Side-chain swaps in a minibinder against ferredoxin

The target was a ferredoxin, possibly a single domain of the full protein. Its site was a mostly helical surface combining a hydrophobic patch with polar and charged residues, bordered by an arginine-rich N-terminal stretch. The binder was a 92-residue miniprotein with four helices.

Target sequence: MTSTTSRRTARAASRIPSRTTPGTPPDPFPDGASPQELFRFLEDRFTCAQACTECARACALRASFAGPDGPEGQELVRRKGIMCAEVCDATCRVLSEQARQDEETLRIQLEWCRTVCLECAHVFDDHPGAENSAKACRECAQACADFMATLV

Starting binder sequence: DRYELRDRYQQIMLERIRALRRAGDDEAAIEEVLDEEEESLLELLKEFFGDTEAVEEIIDEHFEELDVAIENGESPLIAMANVNGSLGRLFQ

Co-folded model of the target and the binder:
């Protein structure tokens, strides 16, 4: 007699059943959300986290090309790229804890991230070779806006 | 590269959300999605942190919370989102 047991099945078999009825934890979704609304919320949340990751990567890379001894216009690109990468990293960290986050705090972070990304994209528009980084910034700003729309 | 790890984690989570949508109310399909998620995340952590007992313990503790939440009546989608949000701290 042979059986294949997943990690989840093996783990469950060794557990003592709980009789505790937990209170409902704070739900990050409005009460009565439809299944479609829940899928959209979670899909947009992770899409936003991924856009923040891609934007942070693009901005950090672009800033690394703008060395301290480069042309004067490159210093602005470097400073804005570094700031945008840092804000996107922080936004991604906040989104990683999203299931239990305060909605008002999350909205504030997303609004800040969107603003910084749009400002950075405008700076990159003036610099040849930064077109892909500007696109990543705009996609991140749009993803922040899309996710914020699901919060209310 | 921390960006690569984070990106791959986020892609796994997106694919799992989409797979749960496709599974609908099919309990066998839901179980398969959850099993595949755990294995994918375990393999990812092993790739970046090594094949160690610490990595396996982290996965086991994290997904025990998932199993308990589902046993207590939480939907698989919400349970996955709540538990995996906590796991995401490893990719910061």
């Amino acid at each position: 007699m042979t059986s294949t047991t997943s990690r989840r099945t093996a783990r469950a078999a060794s557990r003592i059943p709980s009789r505790t009825t937990p209170g409902t934890p704070p739900d990050p979704f409005p009460d009565g959300a439809s299944p479609q609304e829940l899928f959209r919320f979670l899909e947009d949340r992770f899409t936003c986290a991924q856009a923040c990751t891609e934007c942070a990567r693009a901005c950090a890379l672009r800033a690394s090309f703008a060395g301290p001894d480069g042309p004067e216009g490159q210093e602005l690109v470097r400073r804005k790229g570094i700031m945008c990468a840092e804000v996107c990293d922080a936004t991604c960290r906040v989104l990683s804890e999203q299931a239990r986050q305060d909605e008002e705090t999350l909205r504030i972070q997303l609004e800040w991230c969107r603003t910084v990304c749009l400002e950075c994209a405008h700076v990159f528009d003036d610099h040849p070779g930064a077109e892909n980084s500007a696109k990543a910034c705009r996609e991140c700003a749009q993803a922040c806006a899309d996710f914020m729309a699901t919060l209310v | 590269d921390r960006y690569e790890l984070r990106d791959r984690y986020q892609q796994i989570m997106l694919e799992r959300i989409r797979a749960l949508r496709r599974a609908g109310d099919d309990e066998a399909a839901i179980e398969e999605v959850l099993d595949e998620e755990e294995e994918s995340l375990l393999e990812l952590l092993k790739e970046f942190f090594g094949d160690t007992e610490a990595v396996e313990e982290i996965i086991d503790e994290h997904f025990e919370e998932l199993d308990v939440a589902i046993e207590n009546g939480e939907s698989p989608l919400i349970a996955m989102a709540n538990v995996n949000g906590s796991l995401g701290r490893l990719f910061q």

Structures and effects on binding all came from a prediction model, so they are plausible estimates rather than measurements. Each candidate was compared with the parent, the best design up to that point. Swaps always refer to binder residues.

Candidate 1. The swaps were p.Glu38Asp/p.Glu56Met. Glu38, in helix 2, had packed on target Arg7 and formed salt bridges with target Arg7 and Arg11, while Glu56, in helix 3, only grazed that Arg7. The candidate came out behind in the prediction. Asp38 merely brushed target Arg8, Met56 found no steady partner, and binder Glu64 lost its bridge to target Arg15. The shorter acid probably could not reach its former partners, although neither swap was tested alone.

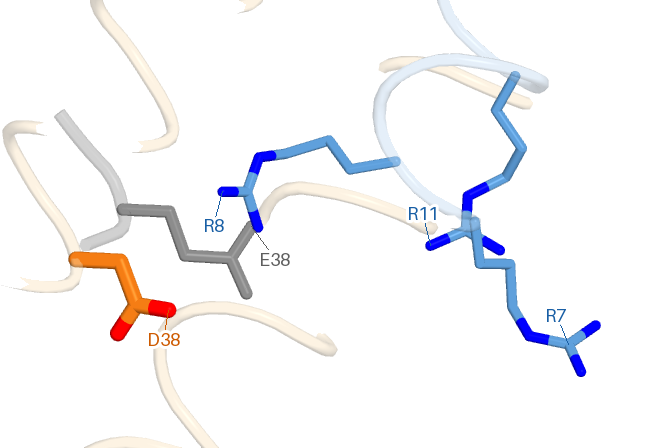
Position 38 in p.Glu38Asp near target Arg7, Arg8 and Arg11, with the old side chain gray, the new one orange and target residues blue. Dashes in these pictures mark polar contacts in a single prediction; the description keeps to bonds found in a majority of the models.

Candidate 2. In helix 2, p.Asp35Gln replaced an acid that hydrogen-bonded to and packed on target Ser6 and bridged to target Arg8. The prediction was about level with the parent, which stayed. Gln35 kept both serine contacts but lost the salt bridge, suggesting that this charge was dispensable.

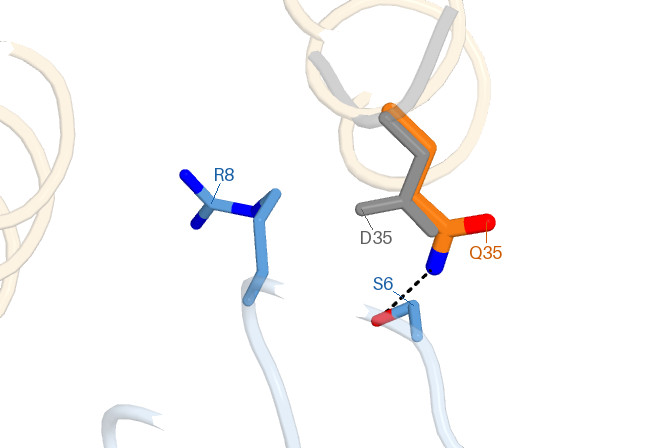
The p.Asp35Gln swap beside target Ser6 and Arg8.

Candidate 3. The same aspartate, with its contacts to target Ser6 and Arg8, was shortened by p.Asp35Ser. By the score, little changed. Ser35 only skimmed target Arg8, so even the serine contacts seemed to contribute little.

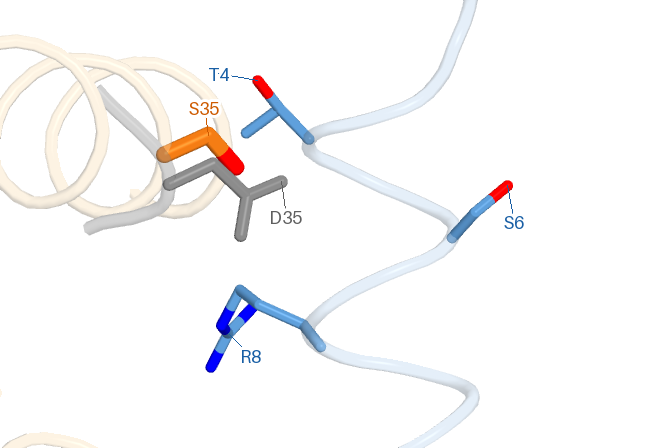
The p.Asp35Ser swap with target Thr4, Ser6 and Arg8.

Candidate 4. This candidate carried p.Arg21Lys/p.Glu64Arg. Arg21, in helix 1, had packed on target Phe39 and bridged to target Glu43. Glu64, in helix 3, had lain against target Arg11 and Arg15, bridging to the latter. The pair roughly tied with the parent and was not kept. Lys21 still lay on Phe39 and Arg64 on Arg11, but both bridges were gone. Exposed ion pairs compete with water, which may explain the tolerance, though the swaps could also have offset each other.

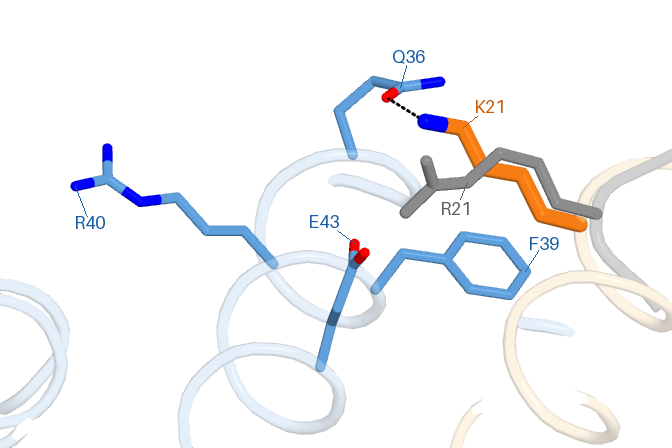
The p.Arg21Lys swap near target Gln36, Phe39, Arg40 and Glu43.

Candidate 5. In helix 4, p.Asn84Ala replaced an asparagine with no steady target contact. The candidate was superior by the score and became the parent. Ala84 packed on target Phe46. A small nonpolar, helix-favoring residue probably suited the aromatic ring better than an amide that prefers water.

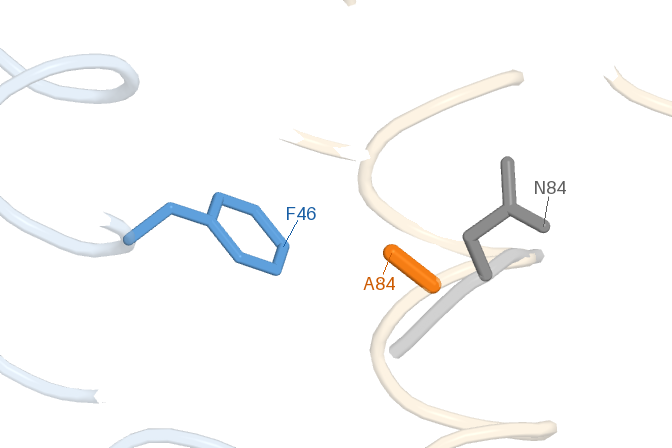
The p.Asn84Ala swap next to target Phe46.

Candidate 6. Near the start of helix 1, p.Tyr3Asp removed a ring that rested on target Thr53, Ala56 and Arg57 and hydrogen-bonded to target Asp89. The prediction put this candidate behind. Asp3 scarcely reached Thr53 and Arg57, and two bridges disappeared, from binder Asp1 to target Arg57 and from binder Arg2 to target Asp89. A short acid presumably could not replace the ring's broad surface and may have been repelled by Asp89.

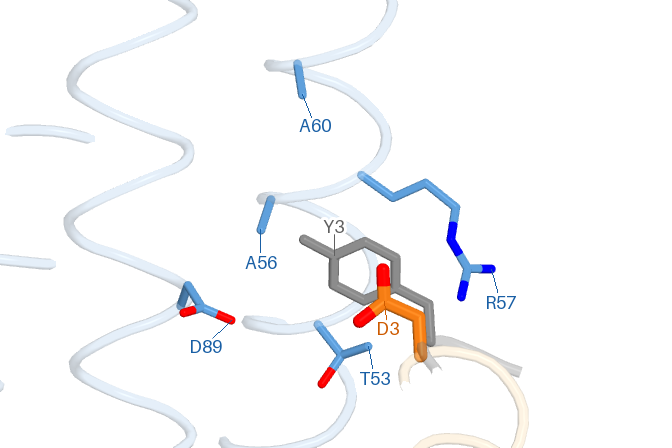
The p.Tyr3Asp swap among target Thr53, Ala56, Arg57, Ala60 and Asp89.

Candidate 7. One helical turn along, p.Arg6Tyr changed a residue that packed on target Thr53 and Cys92 and bridged to target Asp89. It came out ahead in the prediction and was carried forward. Tyr6 gave up the bridge but kept both packing partners and added target Arg93. Binder Asp7 and Gln10 gained backbone-mediated hydrogen bonds with target Gln50, and Gln10 reached target Phe46, although binder Asp1 lost its bridge. The ring likely seated helix 1 better while removing a positive charge from beside Arg93.

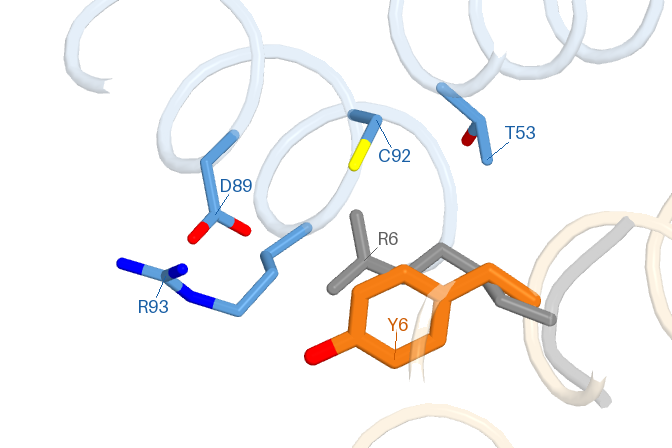
The p.Arg6Tyr swap with target Thr53, Asp89, Cys92 and Arg93.

Candidate 8. The swap p.Glu64Asp shortened a helix 3 acid that, in this parent, bridged to target Arg19. The score showed no real difference, and the parent stayed. Asp64 paired with both target Arg15 and Arg19, while binder Asp7 lost its backbone bond to target Gln50. An extra exposed bridge apparently offered little.

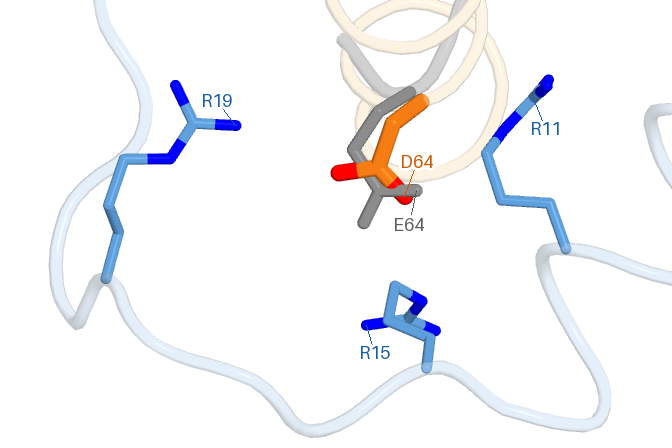
The p.Glu64Asp swap near target Arg11, Arg15 and Arg19.

Candidate 9. In the loop before helix 4, p.Glu74Ile replaced an acid with no lasting target contact. The result was inferior by the score. Ile74 packed on target Pro25, while binder Gln10 left target Phe46. A β-branched side chain may have suited the loop poorly, but the contacts gave no firm explanation.

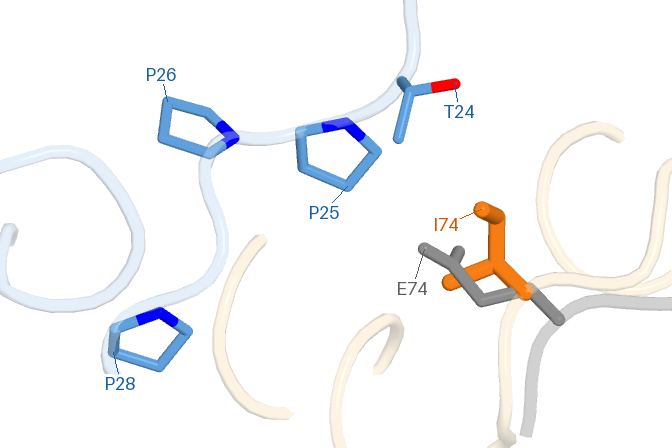
The p.Glu74Ile swap beside target Thr24, Pro25, Pro26 and Pro28.

Candidate 10. The swaps were p.Met13Arg/p.Gln92Glu. Met13, in helix 1, had packed on target Phe46, and the C-terminal Gln92 had lain against and hydrogen-bonded to target Arg93. The candidate fell far behind in the prediction. The model could not place it reliably, so no new contacts could be read. Forcing a charge into the hydrophobic contact at Phe46 was the likelier cause, but the two swaps were not separated.

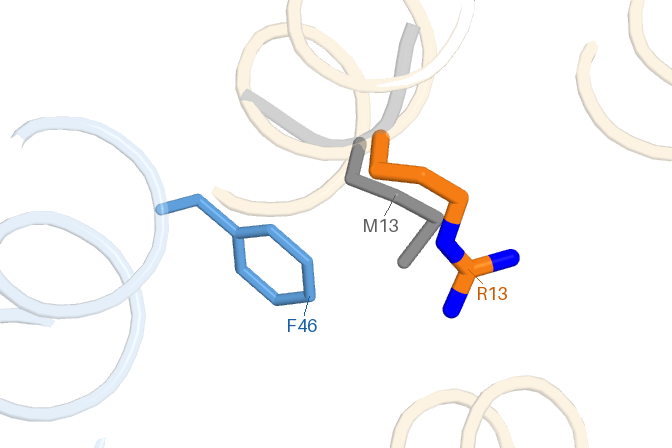
The p.Met13Arg swap near target Phe46, with the variant laid onto the parent's pose.

Candidate 11. With p.Gln92Phe, an aromatic ring replaced the terminal glutamine that bonded to and packed on target Arg93. Candidate and parent scored about alike. Phe92 spread over target Arg93, Ser96 and Glu97 without the hydrogen bond, and binder Asp7 and Gln10 each lost a contact. Extra packing at a chain end, which is often mobile, may have been worth little.

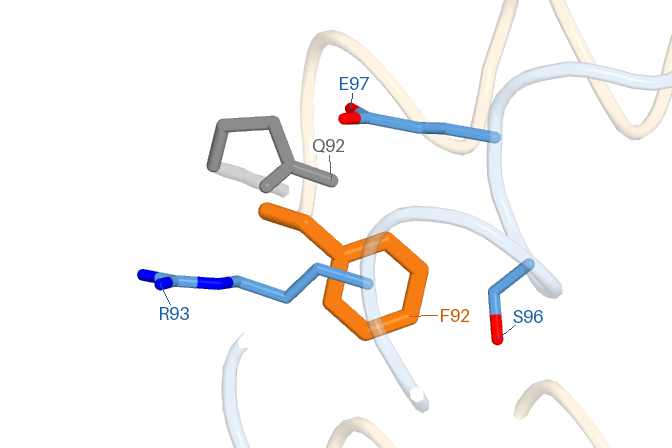
The p.Gln92Phe swap against target Arg93, Ser96 and Glu97.

Candidate 12. At the start of helix 1, p.Arg2Trp removed a salt bridge to target Asp89. The prediction was essentially unchanged, and the swap was not kept. Trp2 held no steady contact. Binder Tyr6 and the backbone of binder Phe91 gained hydrogen bonds to target Arg93, while a few other contacts lapsed. The bridge seemed replaceable.

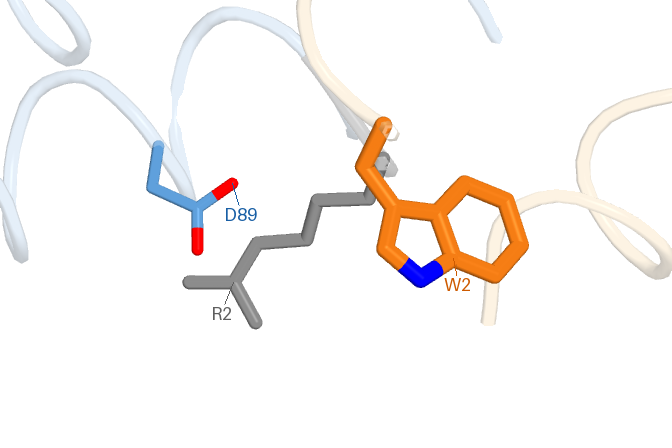
The p.Arg2Trp swap near target Asp89.

Candidate 13. The swap p.Glu74Trp returned to the loop glutamate that lacked a steady partner. This candidate drew roughly level by the score, leaving the parent in place. Trp74 packed on target Pro25, as isoleucine had. Since neither improved the prediction, covering that proline appeared to bring no net benefit.

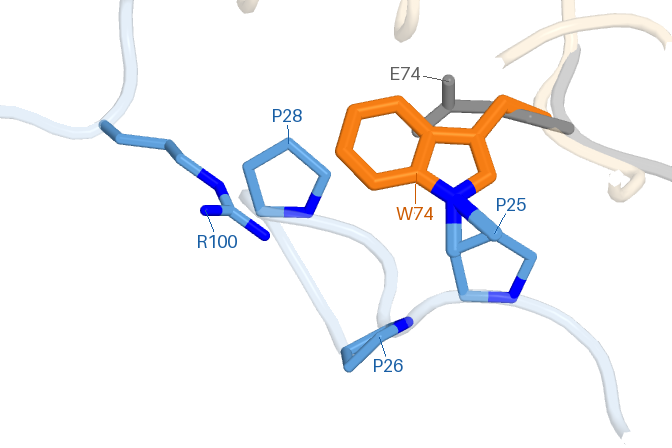
The p.Glu74Trp swap with target Pro25, Pro26, Pro28 and Arg100.

Candidate 14. At the end of helix 3, p.Asn72Gln lengthened a residue that only brushed target Thr21. It came out behind in the prediction. Gln72 had no stable partner, binder Asp7 lost its backbone bond to target Gln50, and binder Gln10 left target Phe46. Candidate 11 had shed those same contacts without penalty, so they did not explain the result.

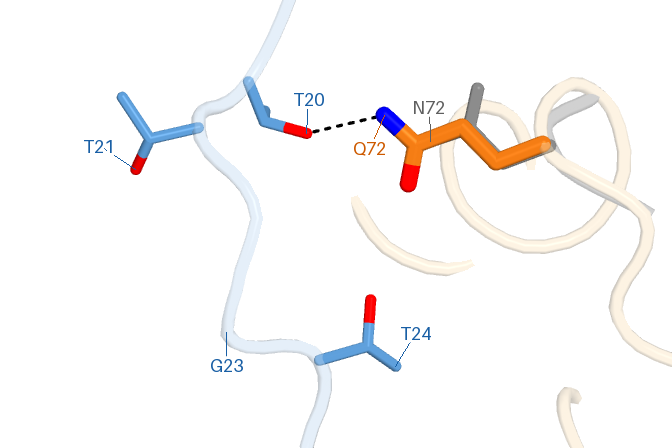
The p.Asn72Gln swap near target Thr20, Thr21, Gly23 and Thr24.

Candidate 15. In helix 1, p.Arg21His replaced the arginine that lay on target Phe39 and bridged to target Glu43. By the score, it was inferior. His21 stayed on Phe39 and hydrogen-bonded to target Gln36 but lost the bridge. Binder Ile17 and Arg18 also met Phe39, while binder Asp7 and Gln10 each dropped a contact. Lysine had lost the bridge too without a net cost, albeit in a double swap, so length or positive charge may have mattered more than the bridge itself.

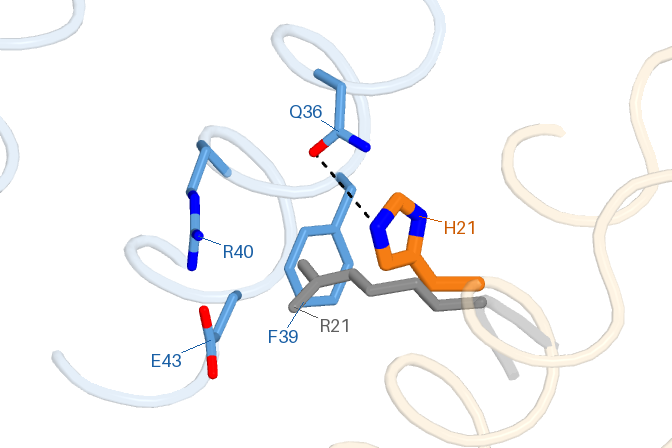
The p.Arg21His swap among target Gln36, Phe39, Arg40 and Glu43.

Candidate 16. The swaps were p.Tyr9His/p.Gly88Ala. Tyr9, in helix 1, had lightly touched target Phe46 and Ser96, and Gly88, in helix 4, had barely met that serine. The pair came out ahead in the prediction and became the parent. His9 remained marginal, whereas Ala88 packed on target Ser96 and Glu97. Binder Tyr6 shifted from target Thr53 to Ser96, and binder Arg18 and Leu20 gained packing on target Glu43 and Phe39, respectively. The alanine may have filled a gap and stiffened its helix, but neither swap could be credited alone.

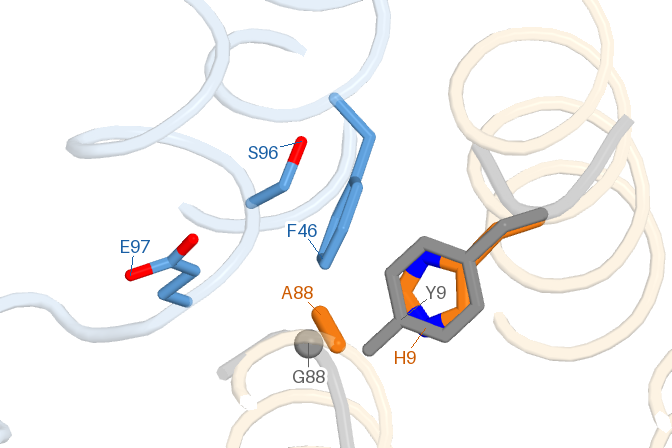
The p.Tyr9His/p.Gly88Ala swaps with target Phe46, Ser96 and Glu97.

Candidate 17. In helix 1, p.Asp7Glu extended an acid that hydrogen-bonded to target Gln50. The score hardly moved, so the parent stayed. Glu7 instead packed on target Thr53 and bridged to target Arg57. Elsewhere, three hydrogen bonds involving backbone atoms were lost and binder Asn82 gained a bond to target Gln98, apparently an even trade.

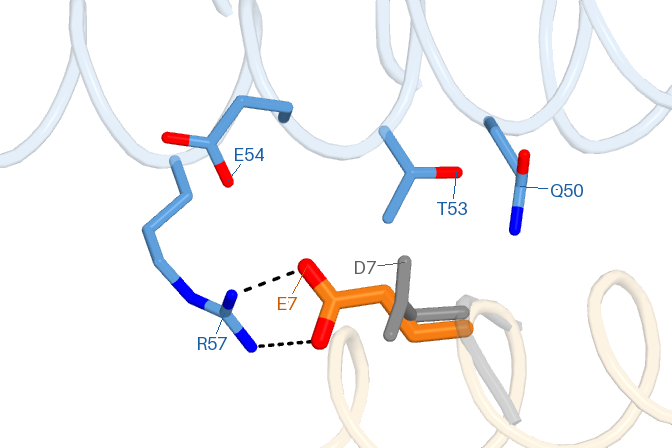
The p.Asp7Glu swap near target Gln50, Thr53, Glu54 and Arg57.

Candidate 18. In helix 4, p.Ile78Leu altered a side chain resting on target Phe29. The prediction was comparable to the parent's, and the swap was not kept. Leu78 also packed on Phe29, while binder Arg18 and Arg21 each lost a contact. Either aliphatic shape seemed to suit the ring.

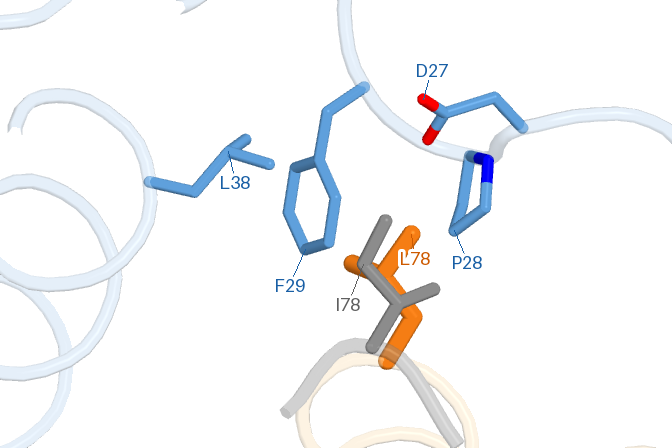
The p.Ile78Leu swap beside target Asp27, Pro28, Phe29 and Leu38.

The best design overall was candidate 16, carrying p.Arg6Tyr/p.Tyr9His/p.Asn84Ala/p.Gly88Ala. It was far superior to the start by the score, and its interface was predicted with confidence.

Final binder sequence: DRYELYDRHQQIMLERIRALRRAGDDEAAIEEVLDEEEESLLELLKEFFGDTEAVEEIIDEHFEELDVAIENGESPLIAMANVAGSLARLFQ

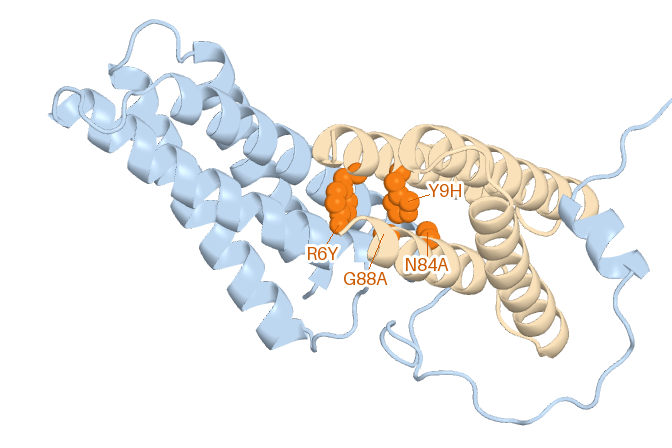
The whole final complex, with the target pale blue, the binder pale orange and side chains that differ from the start as orange spheres.

Against this target, the predictions favored nonpolar cover for target Phe29, Leu38, Phe39, Leu42 and Phe46, supplied by binder Met13, Leu14, Ile17, Leu20, Leu77, Ile78 and Ala81. They favored tyrosines at binder positions 3 and 6, lying across target Thr53 to Arg57 and Arg93 to Ser96, and a long basic residue at 21 near target Phe39 and Glu43. Alanine suited position 84, although its Phe46 contact was not evident in the final model, and alanine at 88 helped or was tolerated alongside His9. Binder Gln10 and Gln11 supplied hydrogen bonds around target Gln50, and acids faced the target's N-terminal arginines, with Glu38 probably needing its full reach.

The predictions were largely indifferent to the swaps tried at binder positions 2, 7, 35, 64 and 78, and to phenylalanine at 92. They disfavored aspartate at 3, histidine at 21, glutamine at 72, isoleucine at 74 and, most probably, a charge at 13. Overall they favored close packing along helices 1 and 4 over additional exposed salt bridges or loop contacts.